Student: What surface does this minibinder cover on its target, a bacterial pyridoxamine 5'-phosphate oxidase N-terminal domain-containing protein?

The target is: MEKLTLETKKILNERFNKDSIIALATVQDGMPYVRNVNGFYEDSSFYVITYALSNKMKQIEKSPYVAISGDWFTAHGKGVNLGWFCADKNRNIAKKLREAFKEWIDNGHNNFDDENTCILRIELTDGVLFSHGTRYDIDFCDKSC

The starting binder, 67 residues long, is: NRFKEILGISSPVILDSTKKGKEYRLALFQVKYKDKFDRTATANVVIHFVKIDGEWKIKSIQIIDDI

Computed backbone of the complex, before any changes:
């Protein structure tokens, strides 16, 4: 397992610094649950627009350690509810999410006046990336300075 | 029948949990495969395990992305 390198940063950004469908696995009462979400990768985290009262967010609140699977990339992470999408503290990331998800974000399915419309941050801890026949085992917790 | 031929798999990510002394495991990964119509596809696969008498037993297998 190696620290996040320039090469792996480039690959992760190329694949996931955009609207990306990923499977998100969570735990409730010892039982695992999984669903697809639209994620946006930036700086060792995935960001998801979701609903604070959803099953996934209730599960993460009680058991924040999660797993994800995407385009030849699997990882563990820690889910953090950043709160209301329109909260002032979320202004910068919300702007990025609006750009990344612009094809559907304003199609009427999201109510951004509802304070339960929230941003889930999945802080990655470790993962495995495959690219052109090469396997990269990545430690996200030990960033280089 | 869905996986006529496995062409490749990603590295499974494991999510373990315990409830009242019972041990549960989820393995989540991608499979690249040929279906029964010889089409190439990729799917997310989840396998649920429960530990019985010291051995991991498959409880269920679920496909999340079907092409």
């Amino acid at each position: 397992m190696e620290k996040l390198t320039l090469e792996t940063k480039k690959i992760l950004n190329e694949r996931f610094n955009k609207d990306s469908i990923i499977a998100l696995a969570t735990v409730q009462d010892g039982m695992p649950y999984v669903r697809n979400v639209n994620g946006f990768y930036e700086d060792s985290s995935f960001y998801v627009i979701t609903y604070a009262l959803s099953n996934k967010m209730k599960q993460i609140e009680k058991s924040p350690y999660v797993a994800i699977s995407g385009d030849w990339f699997t990882a563990h992470g820690k889910g953090v509810n950043l709160g209301w999408f329109c909260a002032d503290k979320n202004r910068n990331i919300a702007k990025k999410l609006r750009e990344a998800f612009k094809e559907w974000i304003d199609n009427g399915h999201n109510n951004f006046d509802d304070e339960n419309t929230c941003i889930l941050r999945i802080e990655l801890t470790d993962g495995v990336l495959f690219s052109h026949g090469t396997r990269y085992d990545i430690d996200f917790c030990d960033k280089s300075c | 029948n869905r996986f006529k031929e496995i062409l490749g798999i990603s590295s499974p990510v494991i999510l373990d949990s315990t409830k009242k002394g019972k041990e549960y495991r989820l393995a989540l990964f991608q499979v690249k495969y040929k279906d029964k119509f010889d089409r190439t596809a990729t799917a997310n696969v989840v396998i649920h395990f429960v530990k019985i008498d010291g051995e991991w037993k498959i409880k269920s297998i679920q496909i999340i992305d079907d092409i």

Tutor: It covers a face of beta strands, rich in alanine and valine, and the adjoining loops that carry target Asp29 and Trp72. Every structure and outcome here comes from computation, not measurement. Each trial edits the baseline, the best design so far, and only improvements carry forward.

Student: The first trial puts histidine in place of Ile67, the binder's last residue, which has no steady target contact. What's the binding outcome?

Tutor: A predicted improvement, so His67 joins the baseline. It has no lasting contact either, so the contacts don't explain the gain.

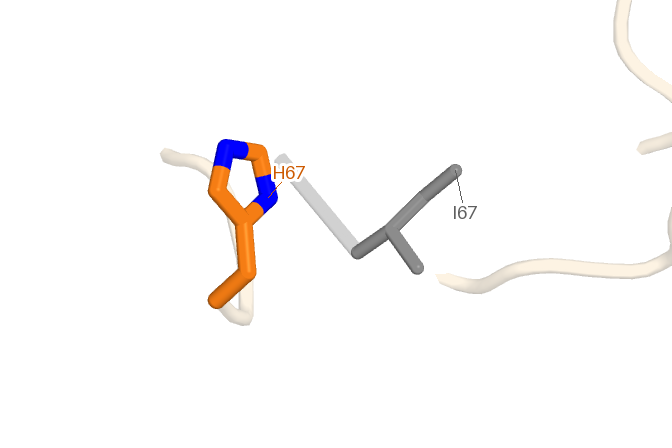
Histidine in place of Ile67, with the old side chain gray and the new orange; target residues, blue in close-ups, are too distant to appear. These views use one predicted model apiece and draw its polar contacts as dashes; a bond that most other predictions lack is treated as absent in the text.

Student: Binder strand residue Ile9 just grazes target Trp72. With valine in its place, does the binder hold on as well?

Tutor: Yes, about as well in the prediction, so the baseline stands. Valine grazes Trp72 too, suggesting the trimmed carbon matters little, though binder Lys19 loses its salt bridge to target Asp29.

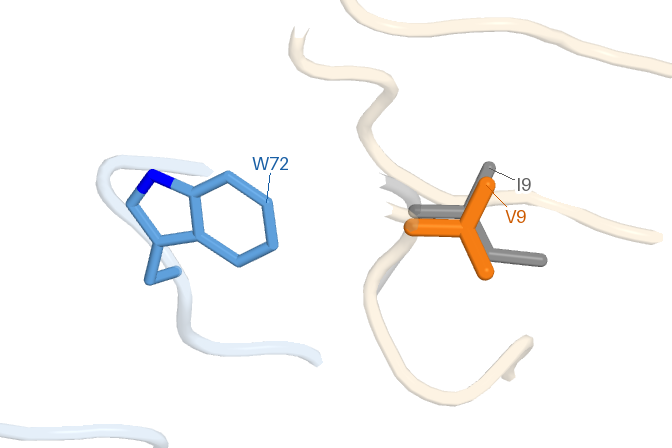
Valine in place of Ile9, beside target Trp72.

Student: Ser10, in a binder loop, rests against target Trp72. Does histidine in its place reduce binding?

Tutor: Yes, it reduces predicted binding. Yet histidine keeps Trp72, reaches target Phe130, and hydrogen-bonds to target Phe73, Thr74 and Val128. Accommodating a ring may cost more than those contacts repay.

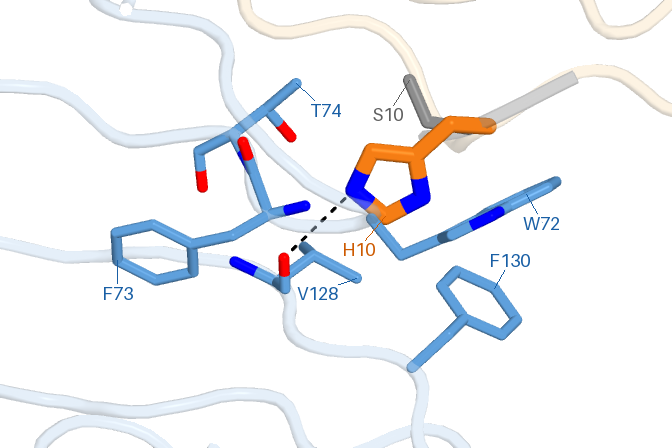
Histidine in place of Ser10, with target Trp72, Phe73, Thr74, Val128 and Phe130.

Student: His48, on the binder's fourth strand, touches target Met31 and Pro32 and hydrogen-bonds to the Gly30 backbone. How would arginine in its place change engagement?

Tutor: It leaves modelled engagement about unchanged, and His48 stays. Arginine keeps only Pro32, while binder Ser17 picks up a bond to target Gly30, perhaps compensating.

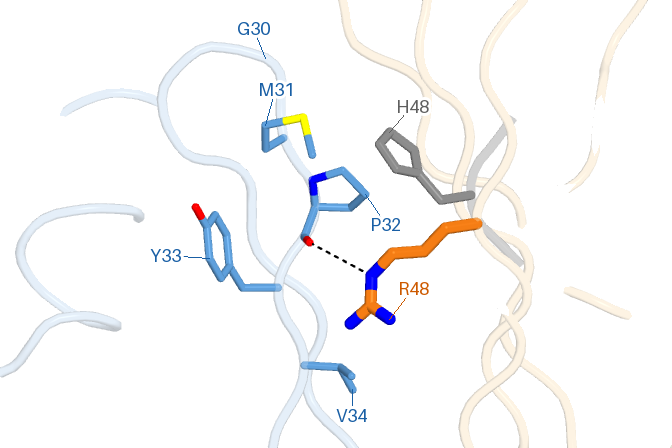
Arginine in place of His48, along target Gly30 through Val34.

Student: Next come serine in place of Thr18, which has no steady contact, and leucine in place of Ile64, which meets target Val34. Both are on binder strands. Tighter, looser or the same?

Tutor: Tighter, by prediction, and both enter the baseline. Ser18 brushes target Asp29 and Gly30, and Leu64 stays on Val34. Binder Leu15 and Ser17 gain contacts around target Thr26, Val27 and Gly30, while others slip away. The second strand may sit better, but neither edit can be credited alone.

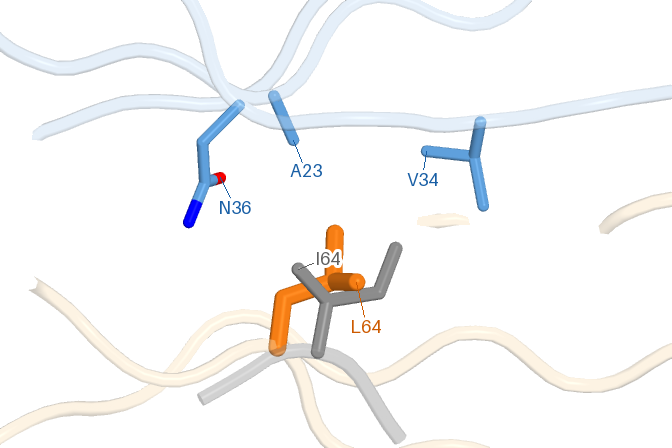
Leucine in place of Ile64, near target Ala23, Val34 and Asn36.

Student: What's the outcome of tryptophan in place of Ser10, the binder loop residue against target Trp72?

Tutor: A large reduction in predicted binding. The tryptophan touches target Trp72 and Phe130, but binder Asn44 loses its packing and backbone bond with target Ser69. Bulk in this loop may shift the binder's seating.

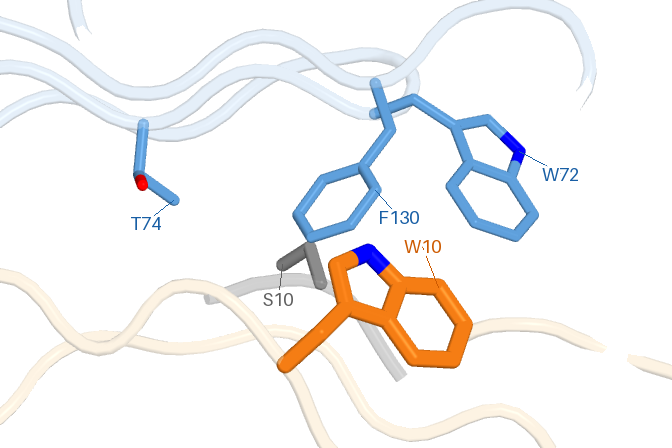
Tryptophan in place of Ser10, near target Trp72, Thr74 and Phe130.

Student: Val13, on the binder's second strand, nestles among target Ala67, Thr74, Ala75 and His76. With leucine in its place, does the binder still hold on as well?

Tutor: No, it is expected to hold on far less well. No reliable bound arrangement emerges, so I can only infer that the space is too tight for a longer side chain.

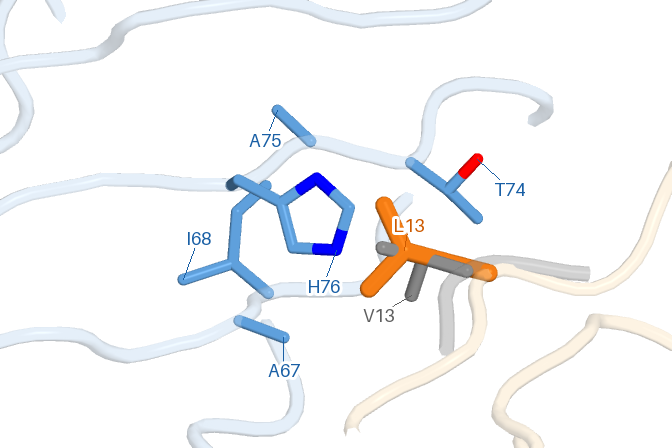
Leucine in place of Val13, among target Ala67, Ile68, Thr74, Ala75 and His76.

Student: On that strand, Leu15 lies against target Ala25, Thr26 and Val27, while Ser17 touches Val27 and bonds to the Gly30 backbone. Do phenylalanine in place of Leu15 and methionine in place of Ser17 reduce binding?

Tutor: Yes, computed binding falls sharply. Phenylalanine trades Ala25 and Thr26 for target Tyr65, Val66 and Ala67, and methionine, lacking a hydroxyl, loses the Gly30 bond. Either edit could be responsible.

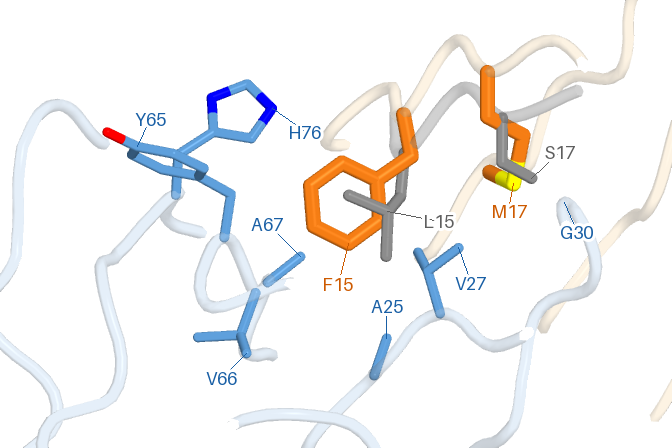
Phenylalanine and methionine in place of Leu15 and Ser17, near target Ala25, Val27, Gly30 and Tyr65.

Student: Binder Asn44, on the fourth strand, touches target Ala23 and hydrogen-bonds to Ser69. How would tyrosine in its place change engagement, together with threonine in place of Val13, beside target Ala67 and His76?

Tutor: The pair greatly weakens predicted engagement, leaving no trustworthy placement. Threonine has valine's shape but may bury an unpaired hydroxyl, and tyrosine's hydroxyl could be awkward too. This trial can't separate them.

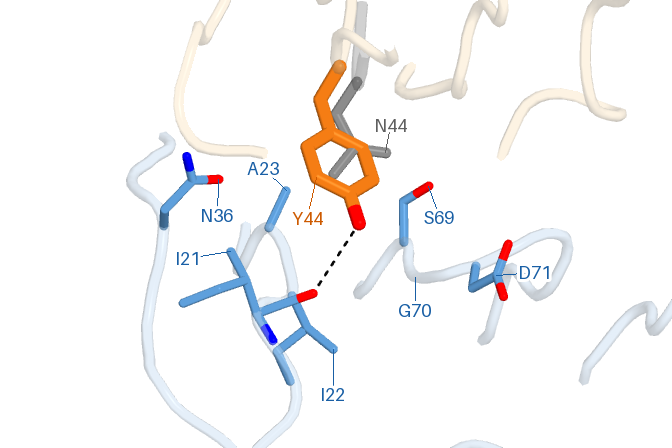
Tyrosine in place of Asn44, near target Ile21, Ala23, Asn36 and Ser69.

Student: Give a verdict on glutamate in place of Val13, in that same niche by target Ala67 and Thr74 through His76: tighter, looser or the same?

Tutor: Far looser, the prediction says, with no dependable pose to inspect. Glutamate is longer than valine, and burying its charge is probably costly.

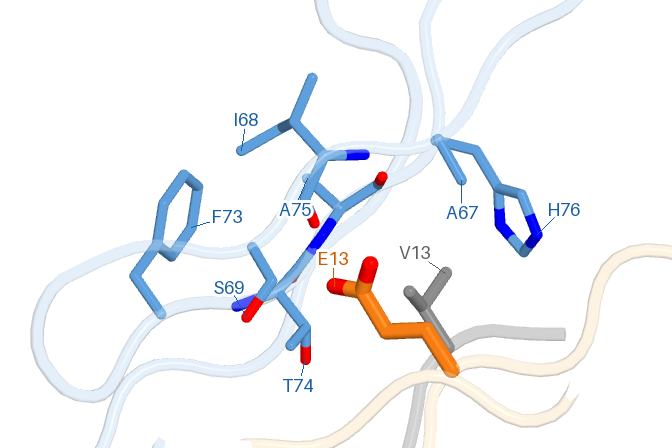
Glutamate in place of Val13, overlaid on the earlier pose near target Ala67, Thr74 and His76.

Student: What's the outcome of tyrosine in place of Leu15, which covers target Ala25, Thr26 and Val27?

Tutor: A reduction in modelled binding. Tyrosine keeps those partners, adds target Tyr65, Val66 and Ala67, and bonds to the Tyr65 backbone. However, binder Asn44 exchanges its bond to the target's Ser69 backbone for one to Asn36, so the ring may nudge the binder out of position.

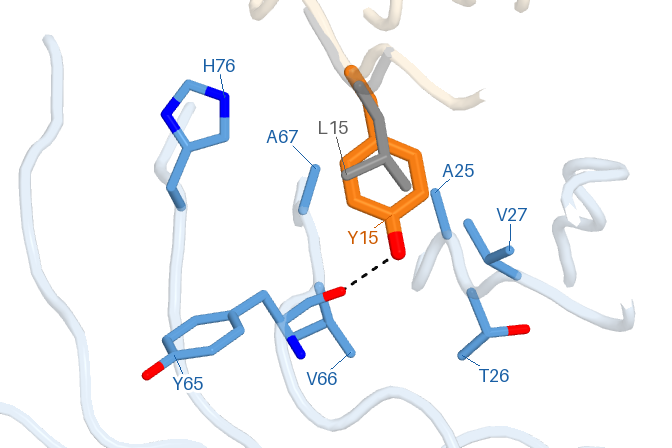
Tyrosine in place of Leu15, with target Ala25 through Val27 and Tyr65 through Ala67.

Student: With phenylalanine in place of Ser10, next to target Trp72, does the binder keep its hold?

Tutor: No, its predicted hold is much weaker. The ring meets target Trp72 and Phe130, while binder Ser11 loses Phe130 and contacts shift along the second strand. Again, bulk seems to disturb the fit.

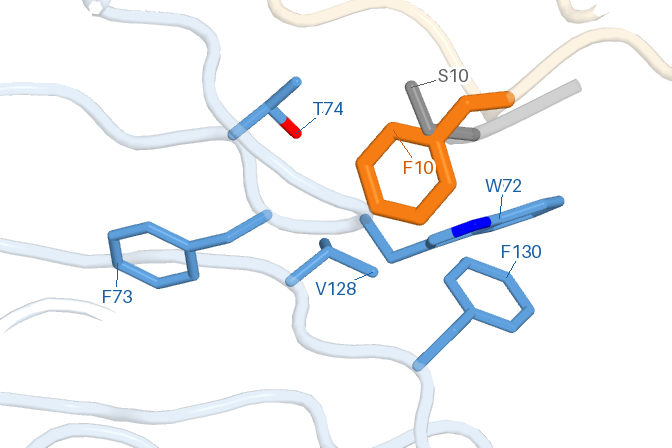
Phenylalanine in place of Ser10, near target Trp72, Val128 and Phe130.

Student: Does phenylalanine in place of both Ile9 and Ser10 reduce binding? The isoleucine skims target Trp72, and the serine leans on it.

Tutor: Yes, a steep drop is predicted. Binder Phe9 finds no steady partner, Phe10 touches only Trp72, and Ser11 again loses target Phe130. The edit at position 10 fares very poorly alone, so it may be explanation enough.

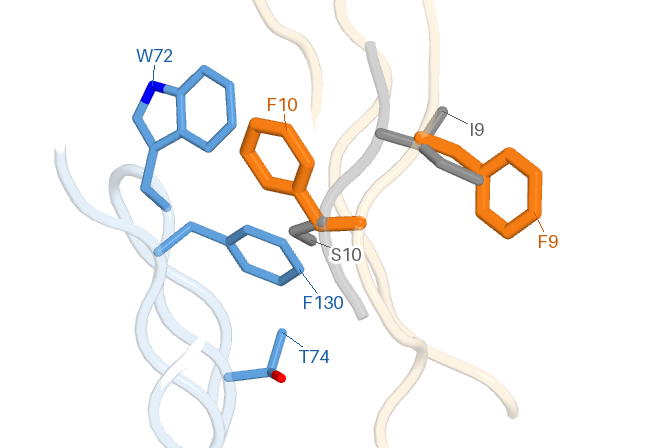
Phenylalanines in place of Ile9 and Ser10, near target Trp72, Thr74 and Phe130.

Student: How would phenylalanine in place of Asn44 change engagement? The asparagine touches target Ala23 and bonds to both the side chain and backbone of Ser69.

Tutor: It greatly strengthens predicted engagement, and Phe44 joins the baseline. Those bonds go, but the ring spreads over target Ile21, Ile22, Ala23, Ser69 and Gly70, while binder Gln30 gains packing and a hydrogen bond with target Trp72. Covering this largely nonpolar patch probably outweighs the lost bonds. That suggests the earlier tyrosine pairing suffers from a hydroxyl at position 13 or 44, rather than from the ring.

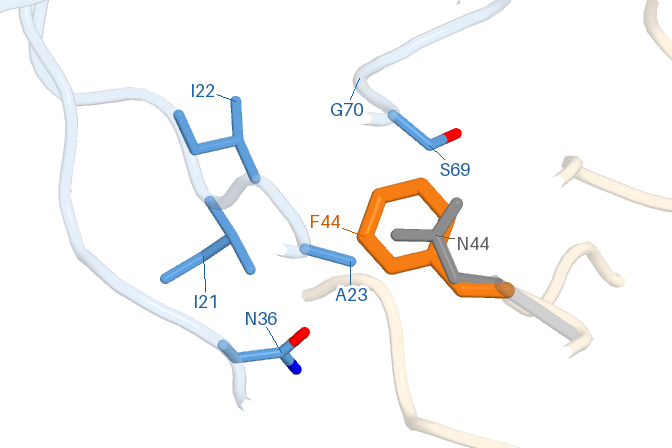
Phenylalanine in place of Asn44, with target Ile21, Ile22, Ala23, Ser69 and Gly70.

Student: And alanine in place of Val13, against target Ala67, Thr74, Ala75 and His76: tighter, looser or the same?

Tutor: About the same, as computed, so Val13 stays. Alanine only brushes those residues and target Ile68. The niche apparently tolerates being underfilled better than being overfilled.

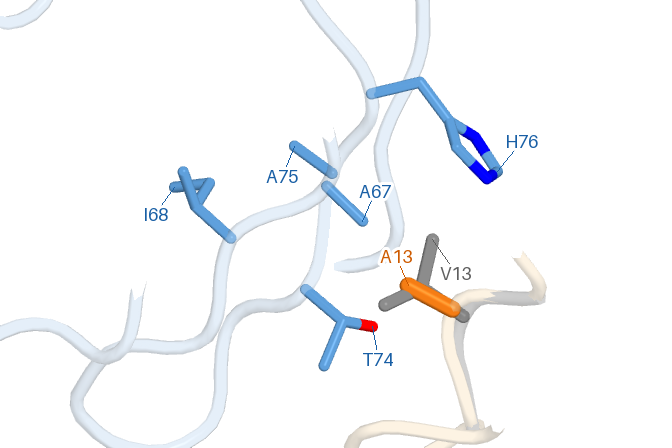
Alanine in place of Val13, among target Ala67, Ile68, Thr74, Ala75 and His76.

Student: Binder loop residue Ser11 touches target Val128 and makes a backbone bond to Thr74, while Gln30, on the binder's third strand, holds target Trp72. What's the outcome of tyrosine in place of Ser11 plus asparagine in place of Gln30?

Tutor: A large predicted reduction. Tyrosine keeps serine's contacts and adds target Phe130 and Arg135. The shorter asparagine bonds to target Ser69 and the Gly70 and Trp72 backbones, but gives up Trp72's side chain. Loop crowding or that lost grip could be the cause; neither edit is tested alone.

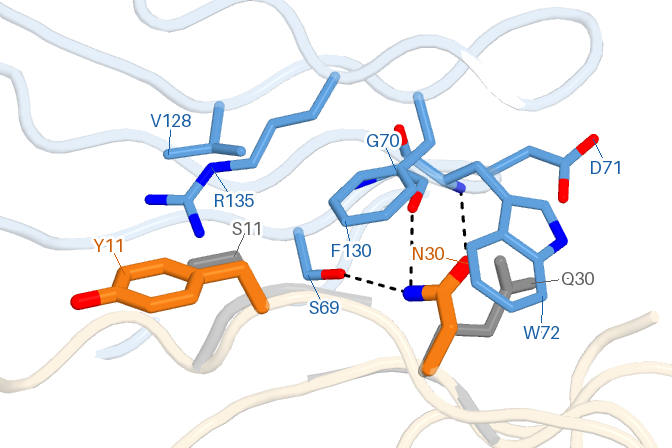
Tyrosine and asparagine in place of Ser11 and Gln30, near target Ser69, Trp72, Phe130 and Arg135.

Student: With threonine in place of Ser10, against target Trp72, does the binder hold on as well as before?

Tutor: Yes, about as well in the model, and Ser10 stays. Threonine touches target Trp72 and Phe130, though binder Gln30 loses its grip on the Trp72 side chain. A small addition seems to fit where rings don't.

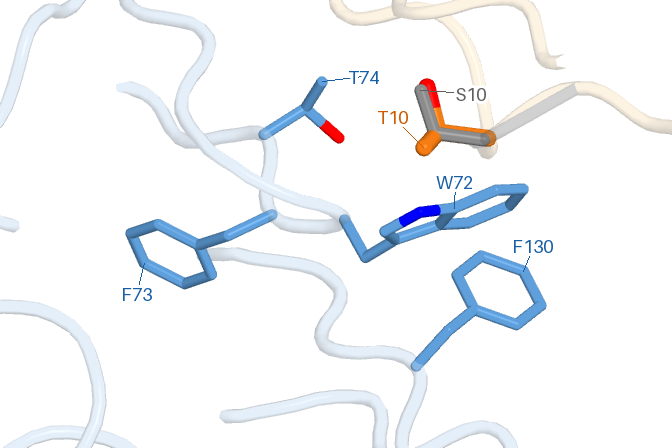
Threonine in place of Ser10, near target Trp72, Phe73, Thr74 and Phe130.

Student: Which design comes out best overall?

Tutor: The one with serine in place of Thr18, phenylalanine in place of Asn44, leucine in place of Ile64 and histidine in place of Ile67. It is predicted to bind far better than the start, with a confidently modelled interface.

Its sequence is: NRFKEILGISSPVILDSSKKGKEYRLALFQVKYKDKFDRTATAFVVIHFVKIDGEWKIKSIQILDDH

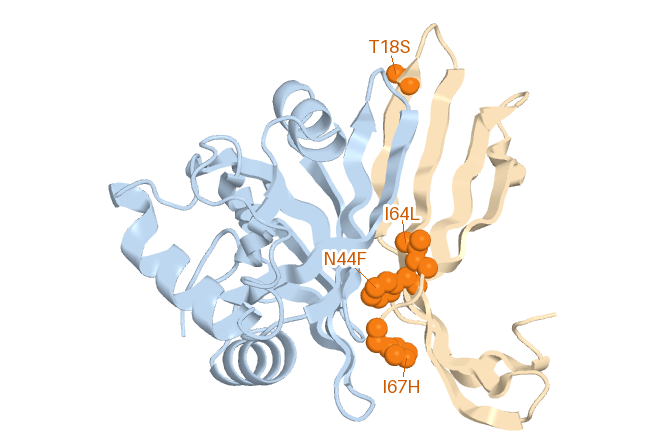
The whole final complex, target pale blue and binder pale orange, with side chains that differ from the start as orange spheres.

Student: So what does this target want from a binder?

Tutor: The predictions favor nonpolar cover for its strands. The clearest gain is binder Phe44 over the patch around target Ile21 and Ala23. Binder Leu15, Leu26, Leu28, Val46 and Leu64 extend that cover, though Leu26, Leu28 and Val46 go untested.

Hydrogen bonds accompany that packing: the backbones of binder Ser11 and Ile14 meet target Thr74 and His76, binder Ser17 reaches target Gly30, and binder Gln30 holds target Trp72. Keeping Ser11, Ser17 and Gln30 looks prudent, though each is changed only in a paired edit.

The predictions also favor small residues beside the target's Thr74 strand: serine or threonine at binder position 10, and valine or alanine at 13. They disfavor rings at 10, longer or charged side chains at 13, and tyrosine, possibly phenylalanine too, at 15. A larger side chain can touch more of this target and still lower predicted binding.